# A nanobody against a metal-transporting ATPase

The starting design was a nanobody modelled against the lead, cadmium, zinc and mercury transporting ATPase (copper-translocating P-type ATPase) of Lactobacillales, possibly a single domain of it. Its CDR1 and CDR3 converged on one strand of the target, while CDR2 and the framework lay against neighbouring loops.

Target: MAVFGDLFGKKAQKAEVENGLQKVTVTVDGGYKPETIQLAKGVPAEITFDRKDPSGCLAQVKFKAFDILEDLPLGEKTTIRFTPNQAGKFDYSCGMEMIYGHYTVK

Starting design: QVQLQESGGGLVQAGGSLRLSCKASGIIFSLFEMTWYRQAPGKERELVALITSRDYTYTVDSVKGRFTISRDNVQNTVYLEMNNLKPEDTAVYYCNAFDPARQEDYWGQGTQVTVSS

Here is the predicted structure of the unmutated complex.
């Protein structure tokens, strides 16, 4: 049995839309929290990663769909922008592709 | 050196049409996501329309059906066709070019659009 969050089928945090942009903060601490975010199709997204975990794997974030590989300095907030243009479920990862986060596009 | 040069703004009567252009140099244009923003006096800059490198478009609800964004990758130019203009469309219109892979963007200087009643 999955944890109680999985029993409801929705763990995604919706991005907040502001001035034509959708924004969400993901805490990087032993993984990505929230692990799943929900984005609106076609609206430019800004995902802010707040890195608190010193692990070397979590020092970078990778969005293969957009050819993004960006450093996440420890103790800093780093914003990644892209425009999700296809509905579905997608992954991103740490630089070593060992730890994953997810986003859905509706 | 990256440069974005907007043109096509001006004064037009309500109900009229304008076509804005933004010509880019110093970038591999076909890789960039191109966006038109506008800023009216006393208001925050807002997204108007966006076209991705794969030609997917997004237009905000307030101008949907009246404004159309398009791009010409041979001429390195993005366009905003504005029809049925209203006084509330009065603003400075800015071109933005964004490279998702590098997380870098560039801005034009803006072109004034004024819609009189």
């Amino acid at each position: 049995m999955a944890v109680f969050g999985d029993l409801f089928g929705k763990k995604a945090q919706k991005a907040e839309v502001e001035n034509g942009l959708q924004k969400v903060t993901v805490t990087v601490d032993g993984g990505y929290k929230p692990e799943t975010i929900q984005l609106a199709k076609g609206v430019p997204a800004e995902i802010t990663f707040d890195r608190k975990d010193p692990s070397g794997c979590l020092a970078q974030v990778k969005f293969k769909a957009f050819d993004i590989l960006e450093d996440l300095p420890l103790g800093e907030k780093t914003t990644i922008r892209f425009t999700p243009n296809q509905a579905g479920k997608f992954d991103y990862s740490c630089g070593m592709e060992m730890i994953y986060g997810h986003y859905t596009v509706k | 050196q990256v440069q974005l040069q907007e043109s096509g703004g001006g004064l037009v009567q309500a109900g009229g049409s304008l076509r804005l252009s933004c010509k880019a140099s110093g970038i591999i244009f076909s890789l960039f996501e191109m966006t038109w923003y506008r800023q009216a006096p006393g208001k925050e800059r807002e997204l108007v329309a966006l076209i991705t490198s794969r030609d997917y478009t997004y237009t905000v609800d307030s101008v949907k059906g009246r404004f159309t964004i398009s791009r010409d990758n041979v001429q390195n130019t993005v366009y905003l066709e504005m029809n049925n203009l209203k006084p509330e469309d009065t603003a400075v219109y800015y071109c933005n070019a964004f490279d998702p892979a590098r997380q870098e963007d560039y801005w034009g200087q803006g072109t004034q659009v004024t819609v009189s009643s």

Numbering is sequential along each chain, with no antibody scheme, and residues are the binder's unless marked as the target's. All structures and changes in binding were computed, and none was checked by experiment.

## The strand bearing target Arg81

Step 1 combined p.Glu33Phe, p.Asn96Asp and p.Ala101Tyr. In CDR1, Glu33 had formed a salt bridge with target Arg81 and a hydrogen bond to target Thr83. In CDR3, Asn96 had grazed the same arginine and Ala101 had rested on target Asp67. Predicted binding was far weaker. No reliable pose emerged, perhaps because phenylalanine could supply neither of the glutamate's polar interactions.

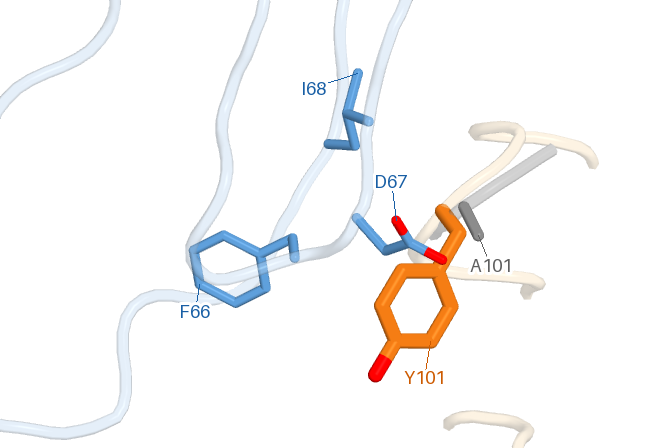
Overlay of p.Ala101Tyr on the earlier pose near target Phe66, Asp67 and Ile68, with the old side chain gray, the new orange and the target blue. In every panel, a dashed line is a polar contact in that particular model; the description keeps to bonds found in a majority of the models.

Step 2 changed two of those contacts again, with p.Glu33His and p.Ala101Ile. The variant was a much poorer predicted binder, with no dependable placement. Histidine lacks the negative charge that suits arginine, and isoleucine may have crowded the loop.

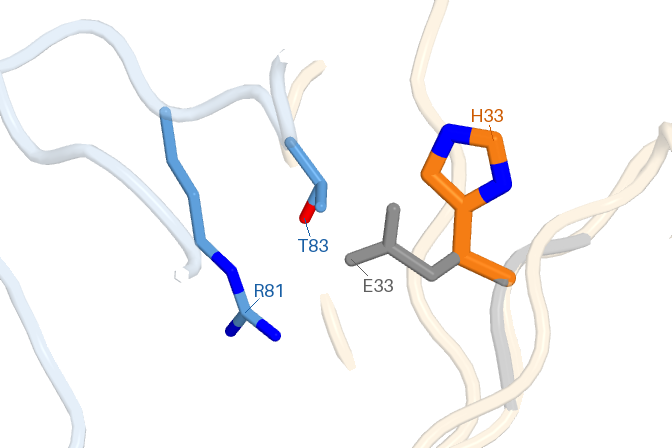
Overlay of p.Glu33His on the earlier pose, by target Arg81 and Thr83.

Step 3 paired p.Glu33Asp, at the salt bridge, with p.Tyr56Trp in CDR2, where tyrosine had lain on target Asn85. Predicted binding was again far weaker, and the pose uncertain. Aspartate kept the charge but may have been too short; the larger ring could equally have been responsible.

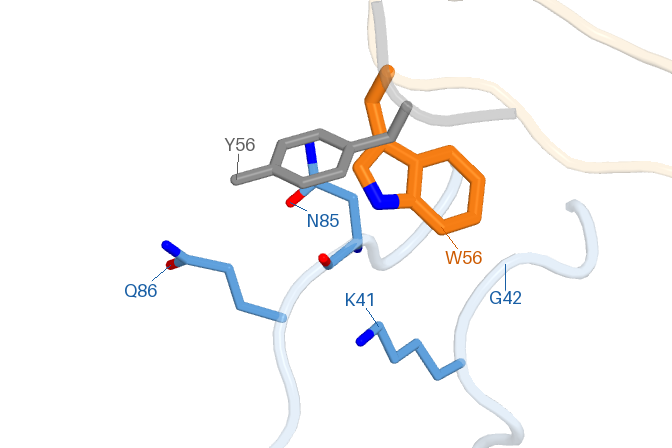
The p.Tyr56Trp edit beside target Gly42 and Asn85.

## CDR2 and the tip of CDR3

Step 4 introduced p.Tyr58Gln and p.Pro100Val. Tyr58 in CDR2 had covered target Gly42 and Val43, while Pro100 in CDR3 had only skimmed target Phe66, Ile68 and Arg81. Predicted binding was stronger, and this became the working design. Gln58 retained only the glycine contact, but Val100 nestled against target Phe66, Ile68 and Phe82. A branched hydrocarbon suits such a greasy patch, which plausibly explained the gain, although the edits were not tested separately.

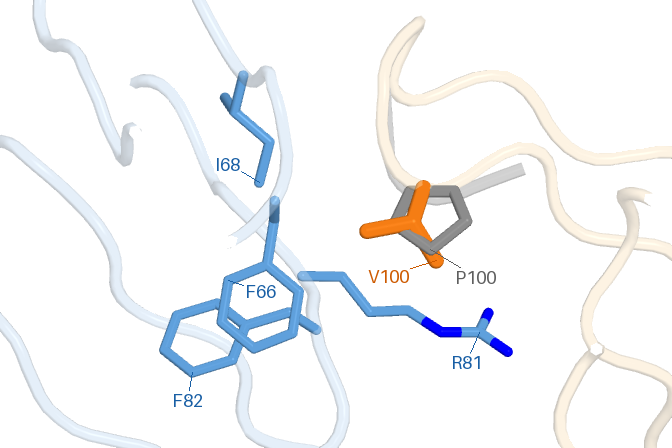
The p.Pro100Val edit among target Phe66, Ile68, Arg81 and Phe82.

In step 5, p.Val100Lys replaced that valine and p.Arg102Ala removed a side chain that had brushed target Glu70. The result was a far poorer predicted binder that could not be placed reliably. Burying lysine's charge among hydrophobic residues was probably costly, and an attraction to the glutamate may also have been lost.

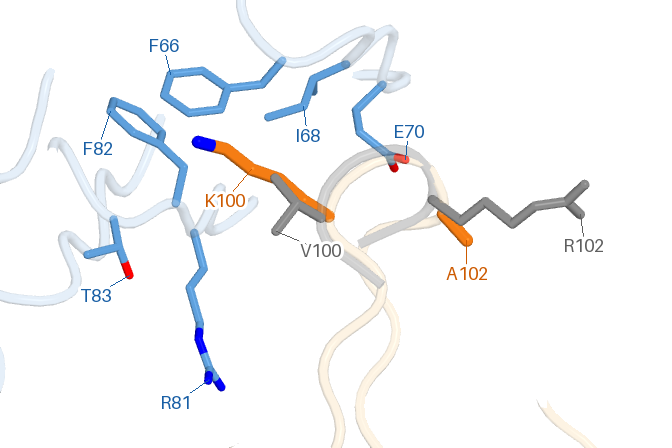
Overlay of p.Val100Lys and p.Arg102Ala on the earlier pose, near target Phe66, Ile68, Glu70 and Phe82.

Step 6 brought p.Leu50Ser, p.Tyr56Phe and p.Asn96Arg. In the working design, Leu50 of CDR2 lay on target Pro44 and Thr83, Tyr56 met target Gly42 and Asn85, and Asn96 hydrogen-bonded to target Arg81. Predicted binding became much weaker, with no trustworthy pose. Lost hydrophobic bulk, a missing hydroxyl and repulsion between arginines were all possible causes.

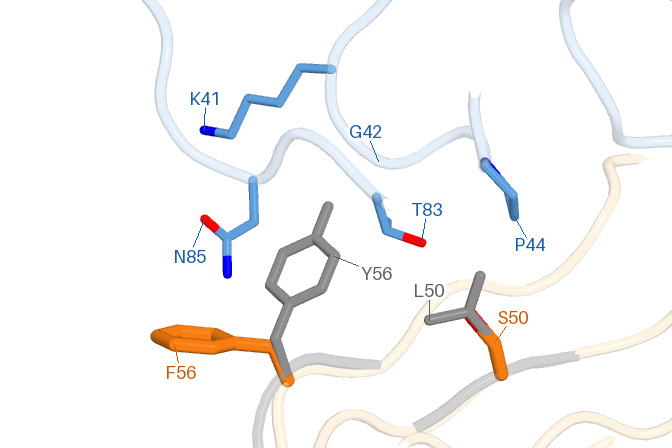
Overlay of p.Tyr56Phe and p.Leu50Ser on the earlier pose, near target Gly42, Pro44, Thr83 and Asn85.

Step 7 made p.Ala101Pro, against target Asp67, and p.Asp105Glu, where the CDR3 aspartate had been salt-bridged to target Arg81. This was a better predicted binder, and both edits were carried forward. The partners stayed the same, so contacts alone did not explain it. Proline may have stiffened the loop, or glutamate may have reached the arginine more comfortably.

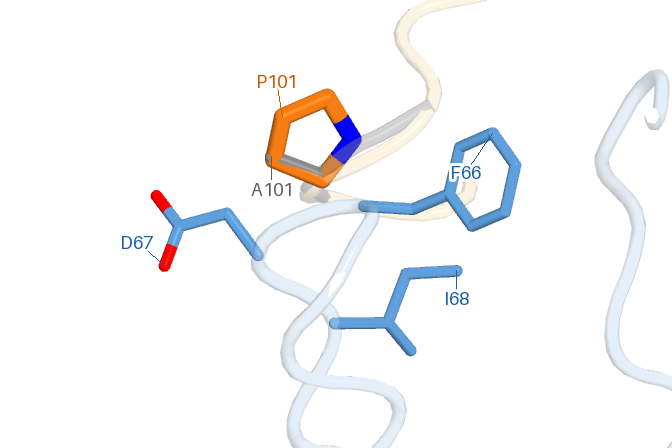
The p.Ala101Pro edit beside target Phe66, Asp67 and Ile68.

## The aromatic contacts

Step 8 combined p.Tyr56Asn, p.Phe98Ile and p.Pro101Ser. Tyr56 had touched target Gly42 and Asn85, Phe98 in CDR3 had leaned on target Arg81, and Pro101 had met target Asp67. Much weaker binding was predicted. No convincing pose remained, possibly because both flat contact surfaces and the proline's rigidity went at once.

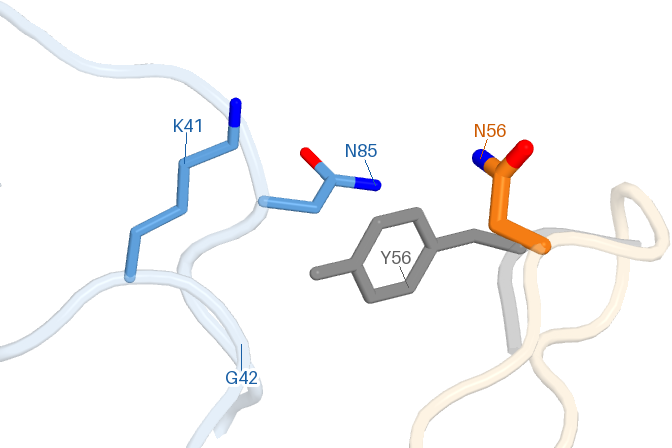
Overlay of p.Tyr56Asn on the earlier pose, near target Gly42 and Asn85.

Step 9 altered the same contacts with p.Tyr56Pro, p.Phe98Leu and p.Pro101Asp. It gave a far poorer predicted binder with no settled position. Proline may have distorted CDR2, and Asp101 would have faced a like charge in target Asp67.

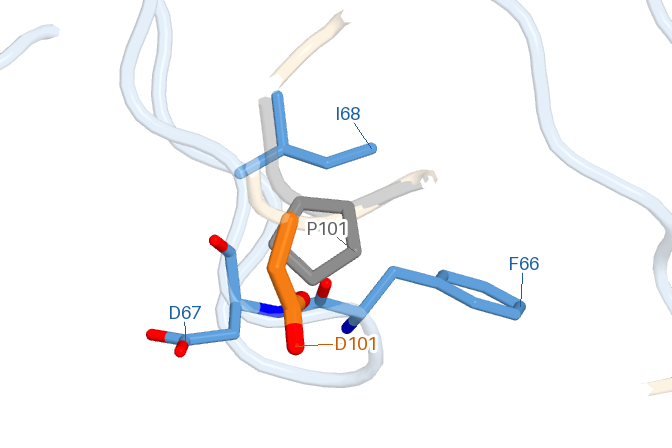
Overlay of p.Pro101Asp on the earlier pose, near target Phe66, Asp67 and Ile68.

Step 10 replaced just the two rings, through p.Tyr56Glu and p.Phe98Gln. Predicted binding was far weaker and the pose unresolved, even with Pro101 intact. Flexible polar side chains seemingly could not replace the packing at one or both sites.

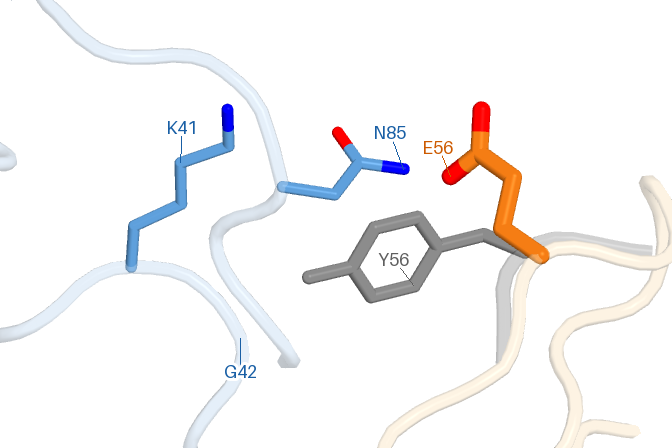
Overlay of p.Tyr56Glu on the earlier pose, near target Gly42 and Asn85.

Step 11 comprised p.Arg54Gly, p.Gln58Tyr and p.Phe98Leu. Arg54 in CDR2 had held no lasting contact, Gln58 had touched target Gly42, and Phe98 had lain on target Arg81. Predicted binding was stronger, and all three edits entered the working design. The restored Tyr58 hydrogen-bonded to the backbone of target Gly20 and covered target Val43 and Pro44. Leu98 still met the arginine, while Gly54 made no steady contact. Elsewhere, framework Tyr37 gained a hydrogen bond to target Arg81, Leu47 reached target Leu21, and Thr52 reached target Thr83. The whole face appeared to seat more closely, though no single edit could be credited. Leucine's acceptance here suggested that step 9 had suffered from its other edits.

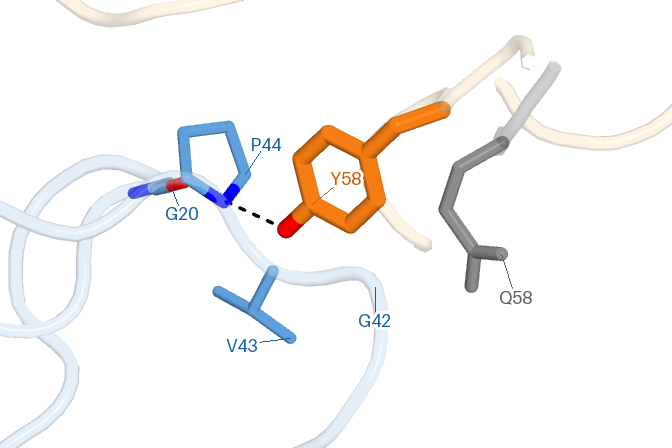
The p.Gln58Tyr edit among target Gly20, Gly42, Val43 and Pro44.

## The contacts flanking target Thr83

Step 12 tried p.Glu33Gln, at the link to target Arg81 and Thr83, and p.Pro101Leu, against target Asp67. The variant was a much poorer predicted binder. Gln33 kept the hydrogen bond but lost the salt bridge, while Leu101 still met the aspartate. Val100 regained target Phe82, but the hydrogen bonds of Tyr37 and Tyr58 and the packing of Thr52 disappeared. Since glutamine is about the size of glutamate, this hinted that charge mattered, although the loss of proline could have contributed.

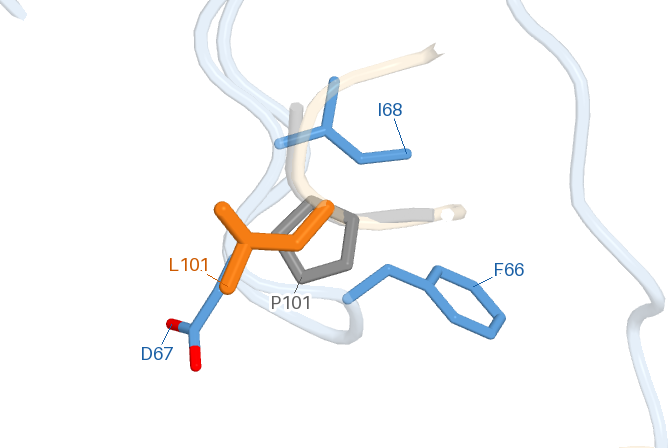
The p.Pro101Leu edit beside target Phe66, Asp67 and Ile68.

Step 13 paired p.Leu50Ile, where leucine had spanned target Pro44 and Thr83, with p.Tyr58Trp, where tyrosine had engaged target Gly20, Val43 and Pro44. Far weaker predicted binding followed. Ile50 kept only the proline contact, Trp58 merely rested on the glycine, and framework Glu46 left target Asn19. Exact shape and a well-placed hydroxyl seemed to count for more than hydrophobicity alone.

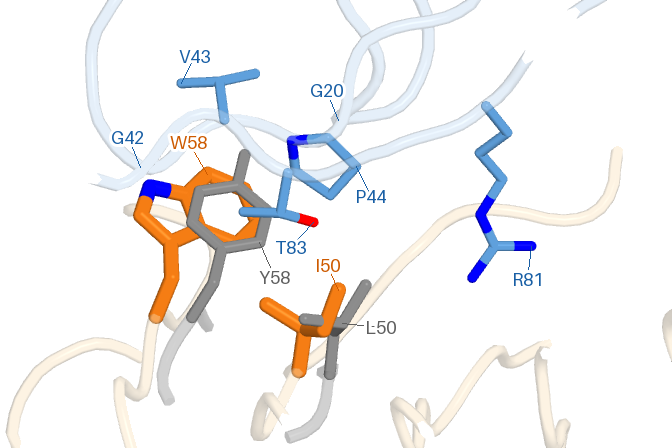
The p.Tyr58Trp and p.Leu50Ile edits near target Gly20, Val43, Pro44 and Thr83.

## The base of CDR3

In step 14, p.Leu98Asn and p.Glu105Leu changed, respectively, a packing contact and a salt bridge with target Arg81. Predicted binding was much weaker. The binder shifted, leaving Asn98 without a steady partner and Leu105 on target Met96 and Met98. Tyr37 lost its hydrogen bond, and Glu46 and Leu47 lost their hold on target Asn19. The grip on the arginine had probably anchored the pose.

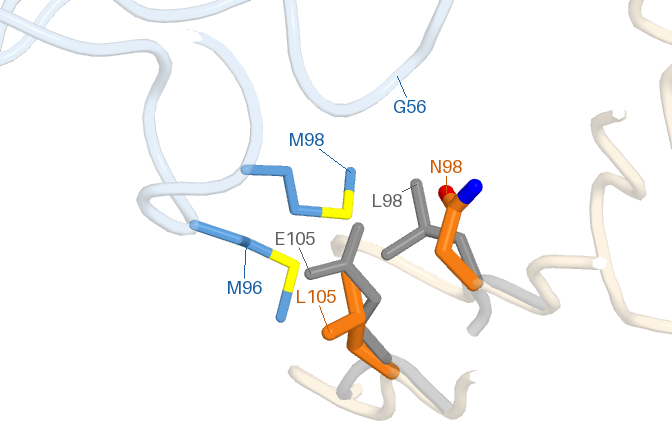
The p.Glu105Leu and p.Leu98Asn edits near target Gly56, Met96 and Met98, with the old binder laid onto the new pose.

Step 15 combined p.Tyr56Arg and p.Asn96Arg. Tyr56 had by then hydrogen-bonded to the backbone of target Gly42 and lain on target Thr83 and Asn85, while Asn96 had bonded to target Arg81. A far poorer predicted binder resulted, with no credible pose. Both the missing ring and a positive charge beside the arginine were plausible causes.

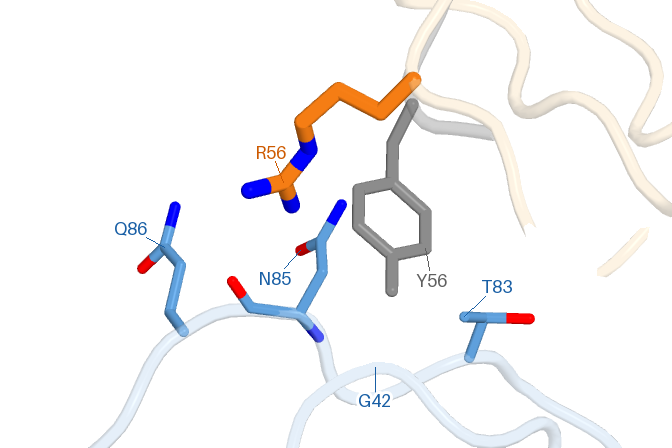
Overlay of p.Tyr56Arg on the earlier pose, near target Gly42, Thr83 and Asn85.

Step 16 made p.Asn96Lys and p.Leu98Lys, at a hydrogen bond and a packing contact with target Arg81. Predicted binding was far weaker, and the placement unreliable. The lysines probably repelled the arginine.

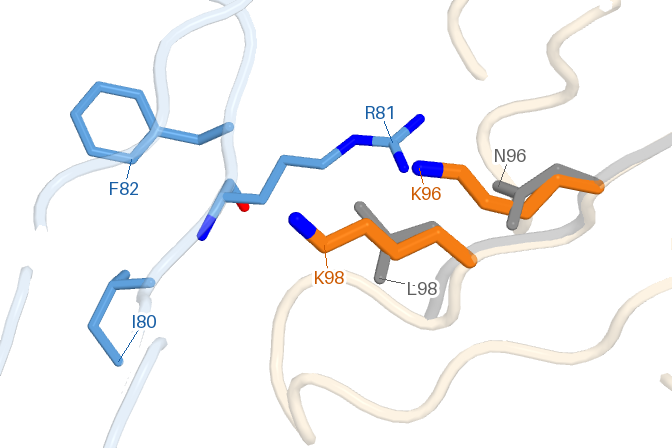
Overlay of p.Leu98Lys and p.Asn96Lys on the earlier pose, near target Ile80, Arg81 and Phe82.

## The whole interface

The best design came from step 11 and carried p.Arg54Gly, p.Phe98Leu, p.Pro100Val, p.Ala101Pro and p.Asp105Glu. It was a far better predicted binder than the start, with a confidently modelled interface.

Final design: QVQLQESGGGLVQAGGSLRLSCKASGIIFSLFEMTWYRQAPGKERELVALITSGDYTYTVDSVKGRFTISRDNVQNTVYLEMNNLKPEDTAVYYCNALDVPRQEEYWGQGTQVTVSS

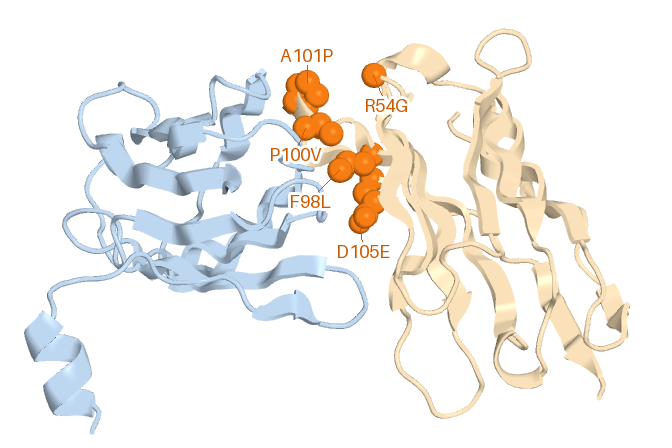
The final complex, with the target pale blue, the binder pale orange and side chains differing from the start as orange spheres.

The predictions favored surrounding target Arg81 with glutamates at 33 and 105, neutral hydrogen-bonding partners in Thr35, Tyr37, Asn96 and Gln103, and a hydrophobic residue at 98. They favored valine at 100 against target Phe66 and Ile68, with a compact residue such as proline at 101. Along the target's loops they preferred Leu47 and Leu50 for packing, and tyrosines at 56 and 58 for both packing and bonds to the target backbone.

Because edits always came in groups, these preferences remained inferences. The predictions argued against positive charge near target Arg81 or at 100, against shortening or neutralizing Glu33, against bulk or charge at 101, and against replacing Leu50 or Tyr56.